The target is UPF0235 protein CL574_03825, from Sphingomonadales.

Target sequence: MKRSVAEFPDRAELHAILDPEGRVRVKATPGARQDTMKIEEGRLVIKTRAKPQDGAANRALCEMLALAYGVAKSRCQLIRGDTARDKSFRIEI

Starting nanobody, numbered sequentially along the chain: EVQLLESGGGEVQPGGSLRLSCAASGFTVSSSVMSWYRQAPGKQREWVSHINTSGSTNYAESVKGRFTISRDNAKNTLYLQMSSLRAEDTAVYYCARLEDDGGDFRHVWGQGTLVTVKP

Predicted starting complex, target first:
């Protein structure tokens, strides 16, 4: 079921902003009313309903990124910003 | 065969301007998402800007308002107009094509052109 295609940026645009090691910068807003994702100035601005504590936001971000990039969740790894709103993820493509 | 050849790099004073070119062959620049990246010594290569197939553009925060990406379809060439250059802009600049092979995305890179901003 393809229910989230319209909710994510175009996949080509998502891949275009990865660095050569598959990294992308993320600005996260946990505890939002809804899950959203936008590309702004070469970073992903992501809102998630997940709580800001206990790693829940980071897990939700990985799930959203995996869905958006079309990869398994195991290919999305938080590499910087465990407790910060400015984060970096690696996407194995 | 796909080739990307960057040119236009050089030395420039702070506040100066340069125009980079990327001559493309083996494909039409308007048919792909085309990007500029840069790599400063000792740092990882970072995204600078791209122009998509519809002509929409995006820029990294660090260059927005100072750099302009464009293309000339008749010359099959991608451009980066750089102005208000700063020491932090010193890097090798790479042209990149986003290749889409049935949903498998890959970047194809040029060899790069060096931009040095020196007092």
């Amino acid at each position: 079921m393809k229910r989230s295609v319209a909710e994510f940026p175009d996949r080509a645009e998502l891949h275009a902003i990865l660095d050569p090691e598959g990294r992308v910068r993320v600005k996260a807003t946990p505890g939002a009313r809804q899950d959203t994702m936008k590309i702004e100035e070469g970073r992903l601005v992501i809102k998630t309903r997940a709580k800001p504590q206990d790693g829940a936001a980071n897990r939700a971000l990985c799930e959203m990124l995996a869905l958006a990039y079309g990869v398994a969740k195991s290919r999305c790894q938080l590499i910087r910003g465990d407790t910060a709103r400015d984060k970096s993820f690696r996407i194995e493509i | 065969e796909v080739q990307l050849l960057e040119s236009g790099g050089g030395e420039v004073q702070p506040g100066g301007s340069l125009r980079l070119s990327c001559a493309a062959s083996g494909f039409t620049v308007s048919s792909s998402v085309m990007s500029w990246y840069r790599q400063a010594p000792g740092k990882q290569r970072e995204w600078v800007s791209h122009i998509n197939t519809s002509g929409s553009t995006n820029y990294a925060e660090s260059v927005k308002g100072r750099f302009t990406i464009s293309r000339d379809n008749a010359k099959n060439t991608l451009y980066l107009q750089m102005s208000s250059l700063r020491a932090e802009d010193t890097a090798v600049y790479y042209c990149a094509r986003l290749e889409d092979d049935g949903g498998d995305f890959r970047h194809v890179w040029g060899q790069g052109t060096l931009v040095t901003v020196k007092p």

Every structure and effect described here comes from prediction, not measurement.

## Mutant 1: N52S, F105Q and H107Y

Combining N52S, F105Q and H107Y is predicted to improve binding over the starting design. In the binder's CDR3, His107 rests against target Ala16, whereas Tyr107 hydrogen bonds to the backbone of target His15. Gln105 gives up the phenylalanine's packing on target Arg11, Ala12 and His15, and Ser52 in CDR2 loses the asparagine's hydrogen bond to target Glu13.

Elsewhere, binder Val33 settles against target Ala12 and Glu13, while framework hydrogen bonds to target Leu18 and Arg23 disappear. No single change can take the credit, and all three carry forward.

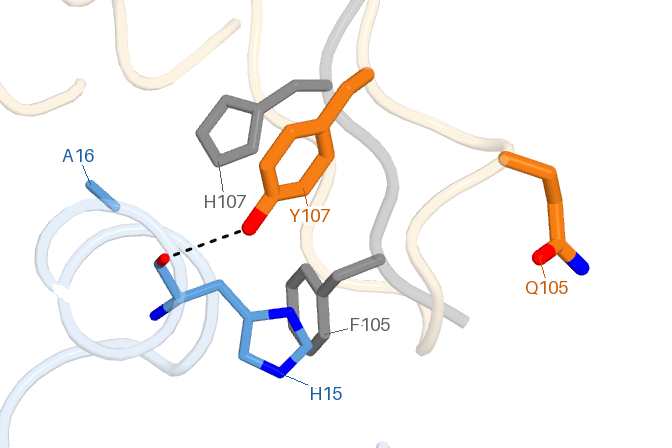
F105Q and H107Y near target His15 and Ala16, with the old binder laid onto the new pose (old side chains gray, new ones orange, target residues blue). The close-ups each come from a single predicted structure, whose polar contacts are dashed; only those that persist from model to model count as bonds in the text.

## Mutant 2: N58R

Introducing N58R into the best design so far sharply decreases its predicted affinity. Asn58, in CDR2, lies against target Ile39. The mutant cannot be placed reliably on the target, so there are no new contacts to interpret. A long, charged arginine may simply not fit where the small amide sits. Asn58 stays.

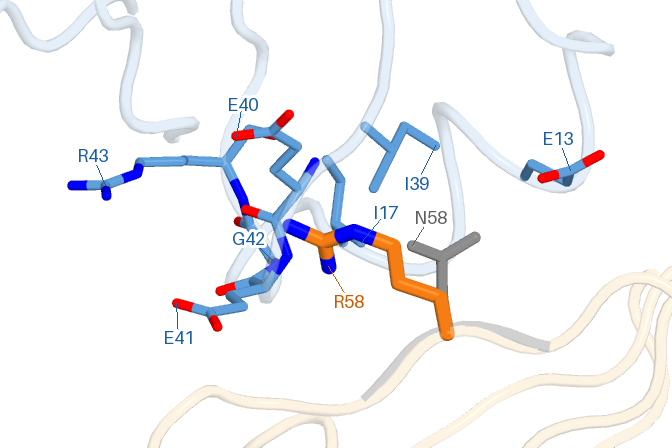
N58R laid onto the earlier design's pose, near target Glu13, Ile17 and Ile39 through Arg43.

## Mutant 3: Y59K and Y107S

The computed affinity of the Y59K/Y107S mutant comes out about even with the best design so far. CDR2 position 59 only grazes target Glu41 and Gly42 with either side chain. Ser107 loses the tyrosine's hydrogen bond to the target His15 backbone, which suggests that bond is dispensable here. Neither change is kept.

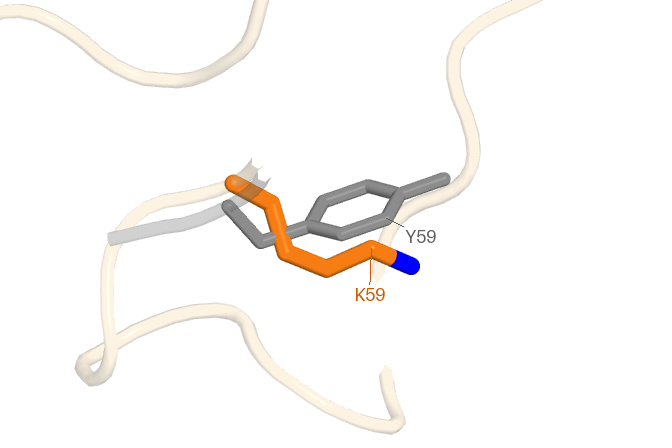
Y59K, with no target residue close enough to draw.

## Mutant 4: E99Q and G103R

Basically, E99Q plus G103R leaves predicted binding about where it was. Both make CDR3 more positive, but position 99 has no lasting target contact either way. Gly103 just brushes target His15 and Ile93, and Arg103 finds no stable partner, so the charges probably lie too far from the interface to matter. Both changes are dropped.

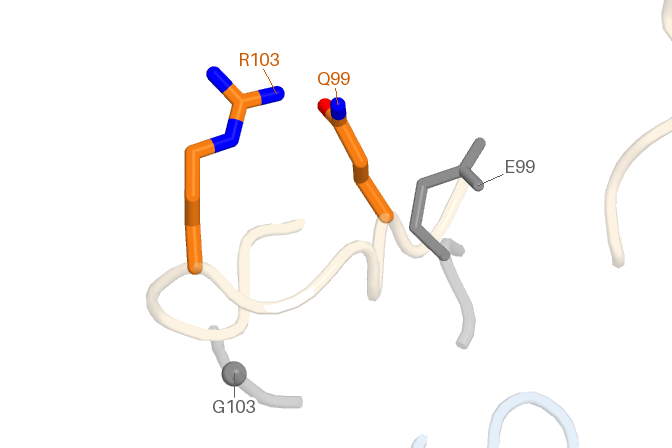
G103R and E99Q, with the old binder laid onto the new pose and no target residue near enough to show.

## Mutant 5: Q105F

Q105F is expected to make no real difference to binding. Where Gln105 has no consistent contact, the restored phenylalanine lies across target Arg11, Ala12 and His15. Binder Asp100 meanwhile loses its packing on target Arg11, which may offset the gain. Gln105 stays.

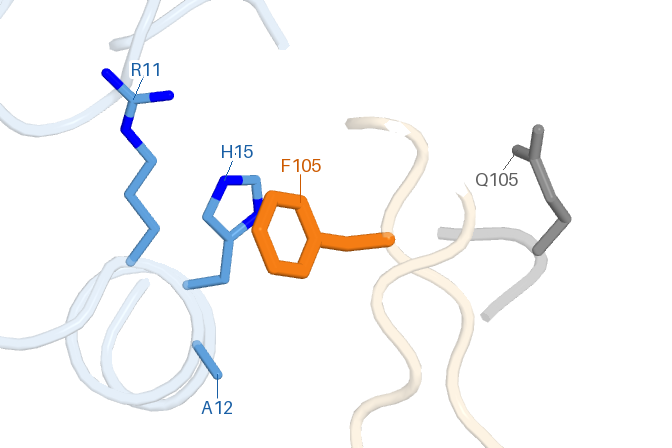
Q105F beside target Arg11, Ala12 and His15, with the old binder laid onto the new pose.

## Mutant 6: H50F

Introducing H50F increases the binder's predicted affinity. His50, in CDR2, both touches and hydrogen bonds to target Glu13. Phenylalanine cannot make that bond, but it keeps the packing and also reaches target Ile39. Binder Asn58 stops packing on Ile39, and in this design it hydrogen bonds to the target backbone at Ile39 and Glu41.

A nonpolar ring beside an isoleucine is plausibly worth more here than the polar contact it replaces. H50F joins the best design so far.

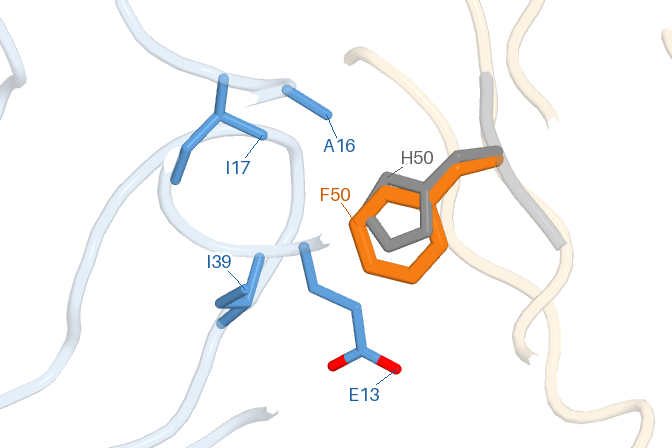
H50F among target Glu13, Ala16, Ile17 and Ile39.

## Mutant 7: V33I, N58R and Q105F

The modelled affinity of the V33I/N58R/Q105F mutant comes out far behind the best design so far. Ile33, in CDR1, adds target Ala16 to the valine's contacts, and Phe105 trades a hydrogen bond that Gln105 now makes to target His15 for broader packing. Arg58 forms a salt bridge with target Glu13 and packs against target Ile39, keeping the backbone bond there but losing the one to Glu41. Binder Phe50 loses touch with Ile39.

The salt bridge looks attractive, but arginine may be disturbing the fit of positions 50 and 58. Nothing carries forward.

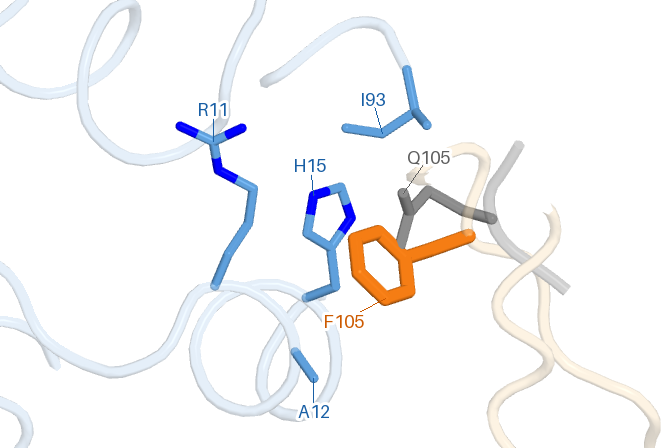
Q105F with target Arg11, Ala12, His15 and Ile93.

## Mutant 8: N58R and Q105F

Together, N58R and Q105F push predicted binding steeply downward. They replace two amides that hydrogen bond to the target, and no trustworthy complex emerges. Given how each change fared alone, arginine is the likelier cause. The pair is discarded.

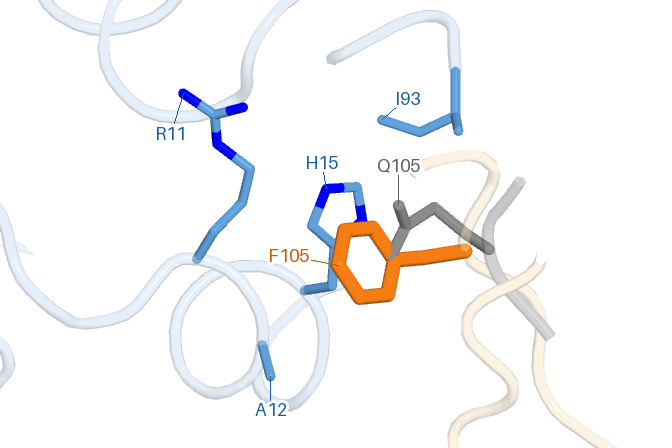
The Q105F change near target Arg11, Ala12, His15 and Ile93.

## Mutant 9: V33I, N58R and Y107H

The combination of V33I, N58R and Y107H is predicted to impair binding severely. The binder's placement is too uncertain to say what becomes of the Val33 packing or the Tyr107 hydrogen bond. Arg58 is again the main suspect, though the other two are not cleared, and none is kept.

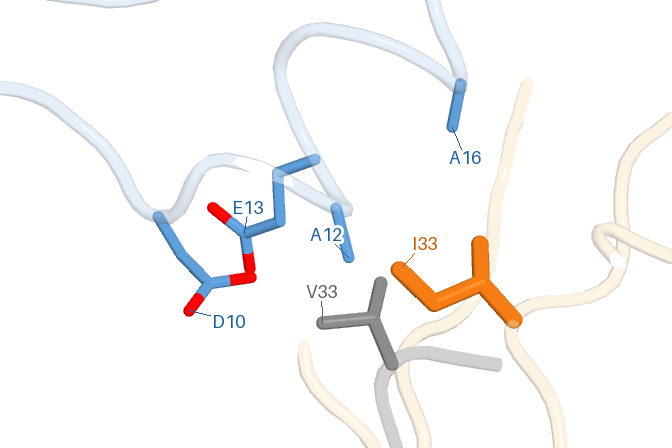
V33I with target Asp10, Ala12, Glu13 and Ala16.

## Mutant 10: V33Y and Y107D

Putting V33Y and Y107D into the binder greatly decreases its expected affinity, and no dependable pose results. Tyrosine may be too bulky where Val33 meets target Ala12 and Glu13, while aspartate is short, charged and unable to donate the hydrogen bond that a tyrosine can. Either could be responsible, and both are dropped.

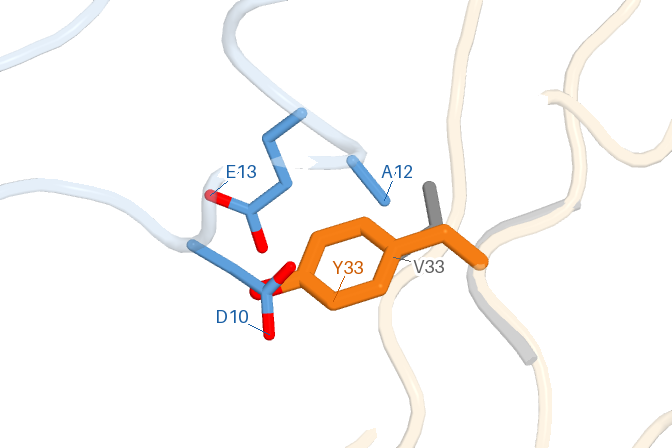
V33Y laid onto the earlier design's pose, beside target Asp10, Ala12 and Glu13.

## Mutant 11: V33I and N58R

Set against the best design so far, the predicted affinity of V33I/N58R falls far behind. Again there is no reliable complex to inspect. Binder Gln105 and Tyr107 are untouched, so a loss this large needs no change in CDR3. Val33 and Asn58 stay.

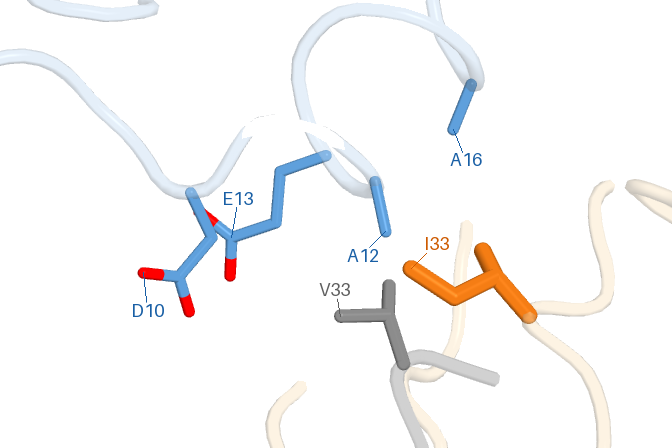
The V33I change near target Asp10, Ala12, Glu13 and Ala16.

## Mutant 12: N58R

Basically, N58R alone, now alongside Phe50, drives computed binding far downward. With no credible pose the reason is an inference, but asparagine's short amide seems well spaced to bond to the target backbone at both Ile39 and Glu41. Arginine is enough by itself to cause a large loss, so the mutants containing it say little about their other changes. It is not kept.

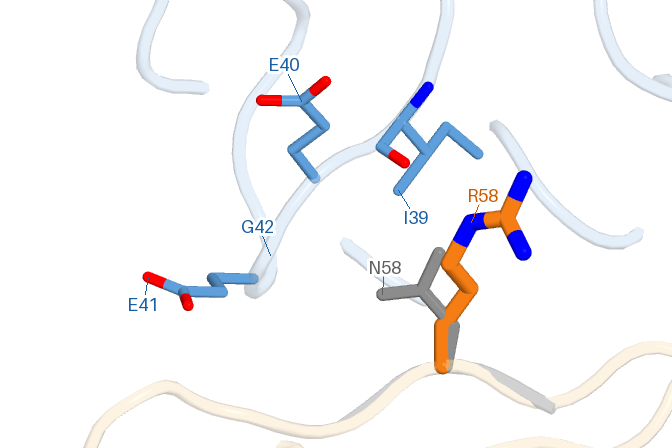
N58R laid onto the earlier design's pose, beside target Ile39, Glu40, Glu41 and Gly42.

## Mutant 13: S52G and Q105F

S52G with Q105F is expected to improve binding. Position 52 hardly meets target Glu13 as either serine or glycine. Phe105 exchanges the glutamine's hydrogen bond to target His15 for packing across Arg11, Ala12 and His15, and binder Asn58 gains packing on target Ile39.

Q105F alone was neutral before Phe50 arrived, so glycine may help CDR2 settle, or the ring may be more useful in this setting. The two are not separated here, and both join the best design so far.

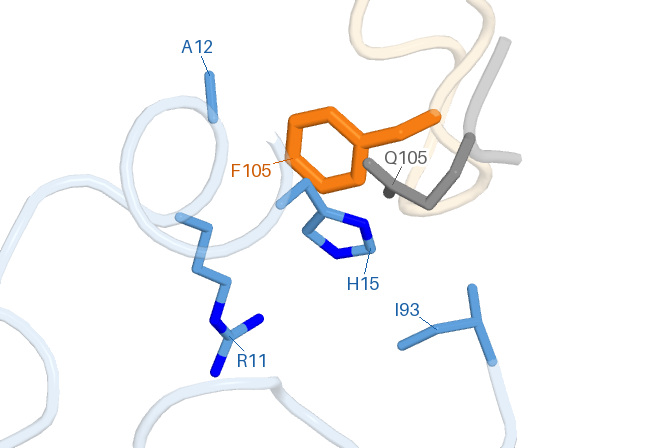
Q105F alongside target Arg11, Ala12, His15 and Ile93.

## Mutant 14: F50H

Introducing F50H strongly decreases predicted affinity. Phe50 contacts target Glu13, Ile17 and Ile39, whereas histidine regains the hydrogen bond to Glu13 but leaves both isoleucines. Binder Asn58 also loses both its bonds to the target backbone. This agrees with mutant 6 and suggests that the phenyl ring both covers a nonpolar patch and helps keep Asn58 in position. Phe50 stays.

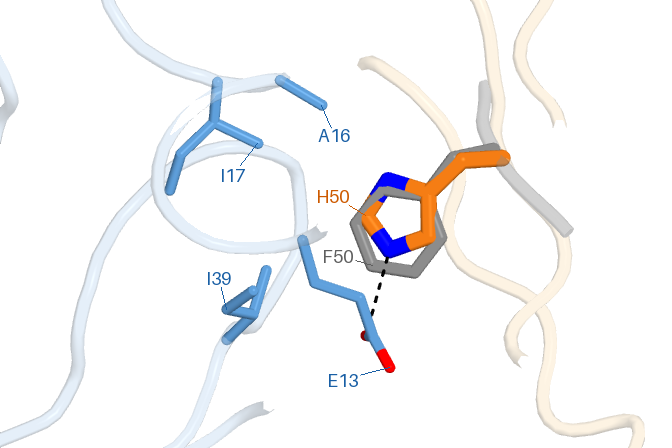
F50H among target Glu13, Ala16, Ile17 and Ile39.

## Mutant 15: S56H, N58V and L98D

The computed affinity of S56H/N58V/L98D comes out far behind the best design so far, with no convincing pose. Ser56, in CDR2, only skims target Glu13, so the other changes look more costly. Valine at 58 has no side-chain group for hydrogen bonding, and Asp98 puts a charge where the CDR3 leucine lies against target Ala12, His15 and Ala16. The blame cannot be divided, and all three are dropped.

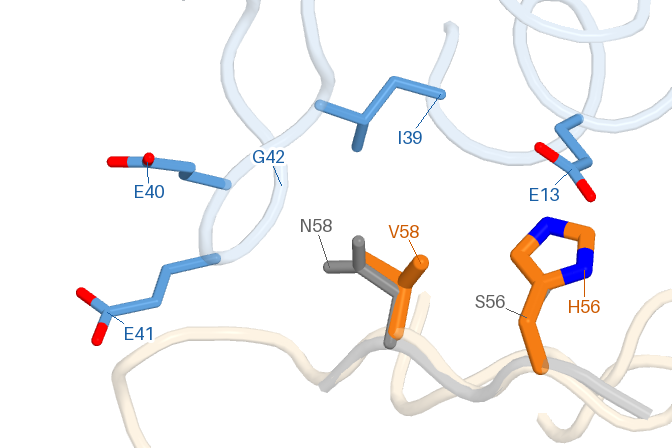
N58V and S56H laid onto the earlier design's pose, near target Glu13 and Ile39 through Gly42.

## Mutant 16: V33F and Y107K

V33F plus Y107K pushes predicted binding downward. Phe33 keeps the valine's contact with target Ala12 but not Glu13. Lys107 gives up the bond to target His15, instead touching Ala16 and bonding to the Leu18 backbone.

New contacts appear elsewhere, including a hydrogen bond from binder Asn58 to target Glu13, but binder Phe50 leaves target Ile17 and Ile39 for Ala12, and Asn58 stops packing on Ile39. The lost nonpolar packing may outweigh the added bonds. Neither change is kept.

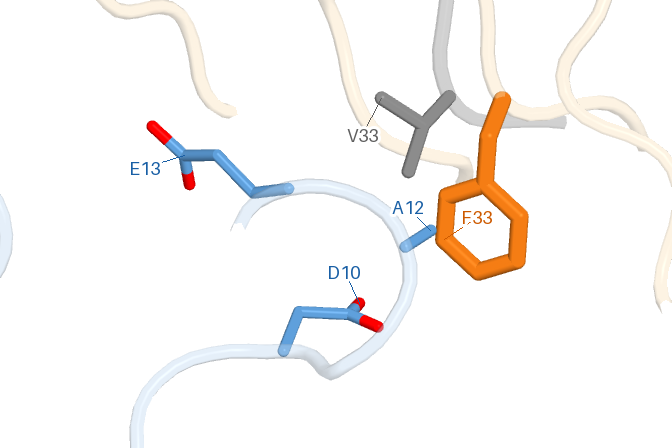
V33F beside target Asp10, Ala12 and Glu13.

## The final design and what the predictions favor

The best design overall is mutant 13: EVQLLESGGGEVQPGGSLRLSCAASGFTVSSSVMSWYRQAPGKQREWVSFIGTSGSTNYAESVKGRFTISRDNAKNTLYLQMSSLRAEDTAVYYCARLEDDGGDFRYVWGQGTLVTVKP

It differs from the start by H50F, N52G and H107Y, with Phe105 restored. It is predicted to bind far better than the starting nanobody, through a confidently modelled interface.

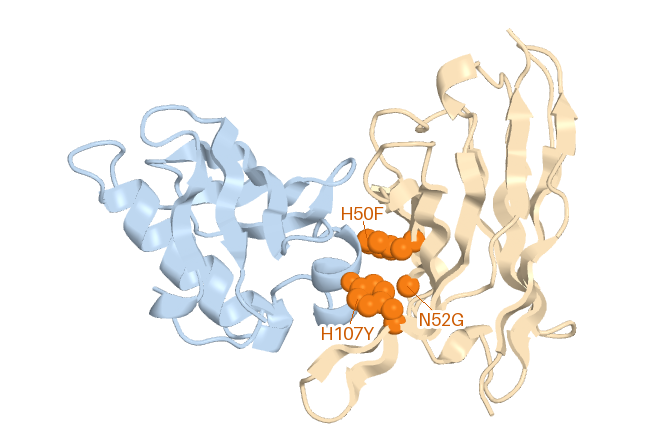
The final complex, with the target pale blue, the binder pale orange and side chains that differ from the start as orange spheres.

The predictions most clearly favor a nonpolar ring at binder position 50, against target Ile17 and Ile39, paired with a compact asparagine at 58 that bonds to the target backbone at Ile39 and Glu41. Along the target helix from Arg11 to Ala16, the favored design uses hydrophobic Val33, Leu98 and Phe105. It also has glycine at 52 and tyrosine at 107, though neither was tested alone.

Framework residues complete the interface and were never varied: binder Tyr37 bonds to the target Ala16 backbone, Gln44 touches target Pro20, Trp47 covers target Ala16, Ile17 and Gly42, and Lys64 forms a salt bridge with target Glu41.

The predictions argue against arginine at 58 and histidine at 50. Aromatics at 33, valine at 58 and aspartate at 98 are suspect too, although they appear only in combinations. Despite the glutamates at this site, close nonpolar packing and backbone hydrogen bonds are favored over polar contacts to target Glu13 gained at their expense.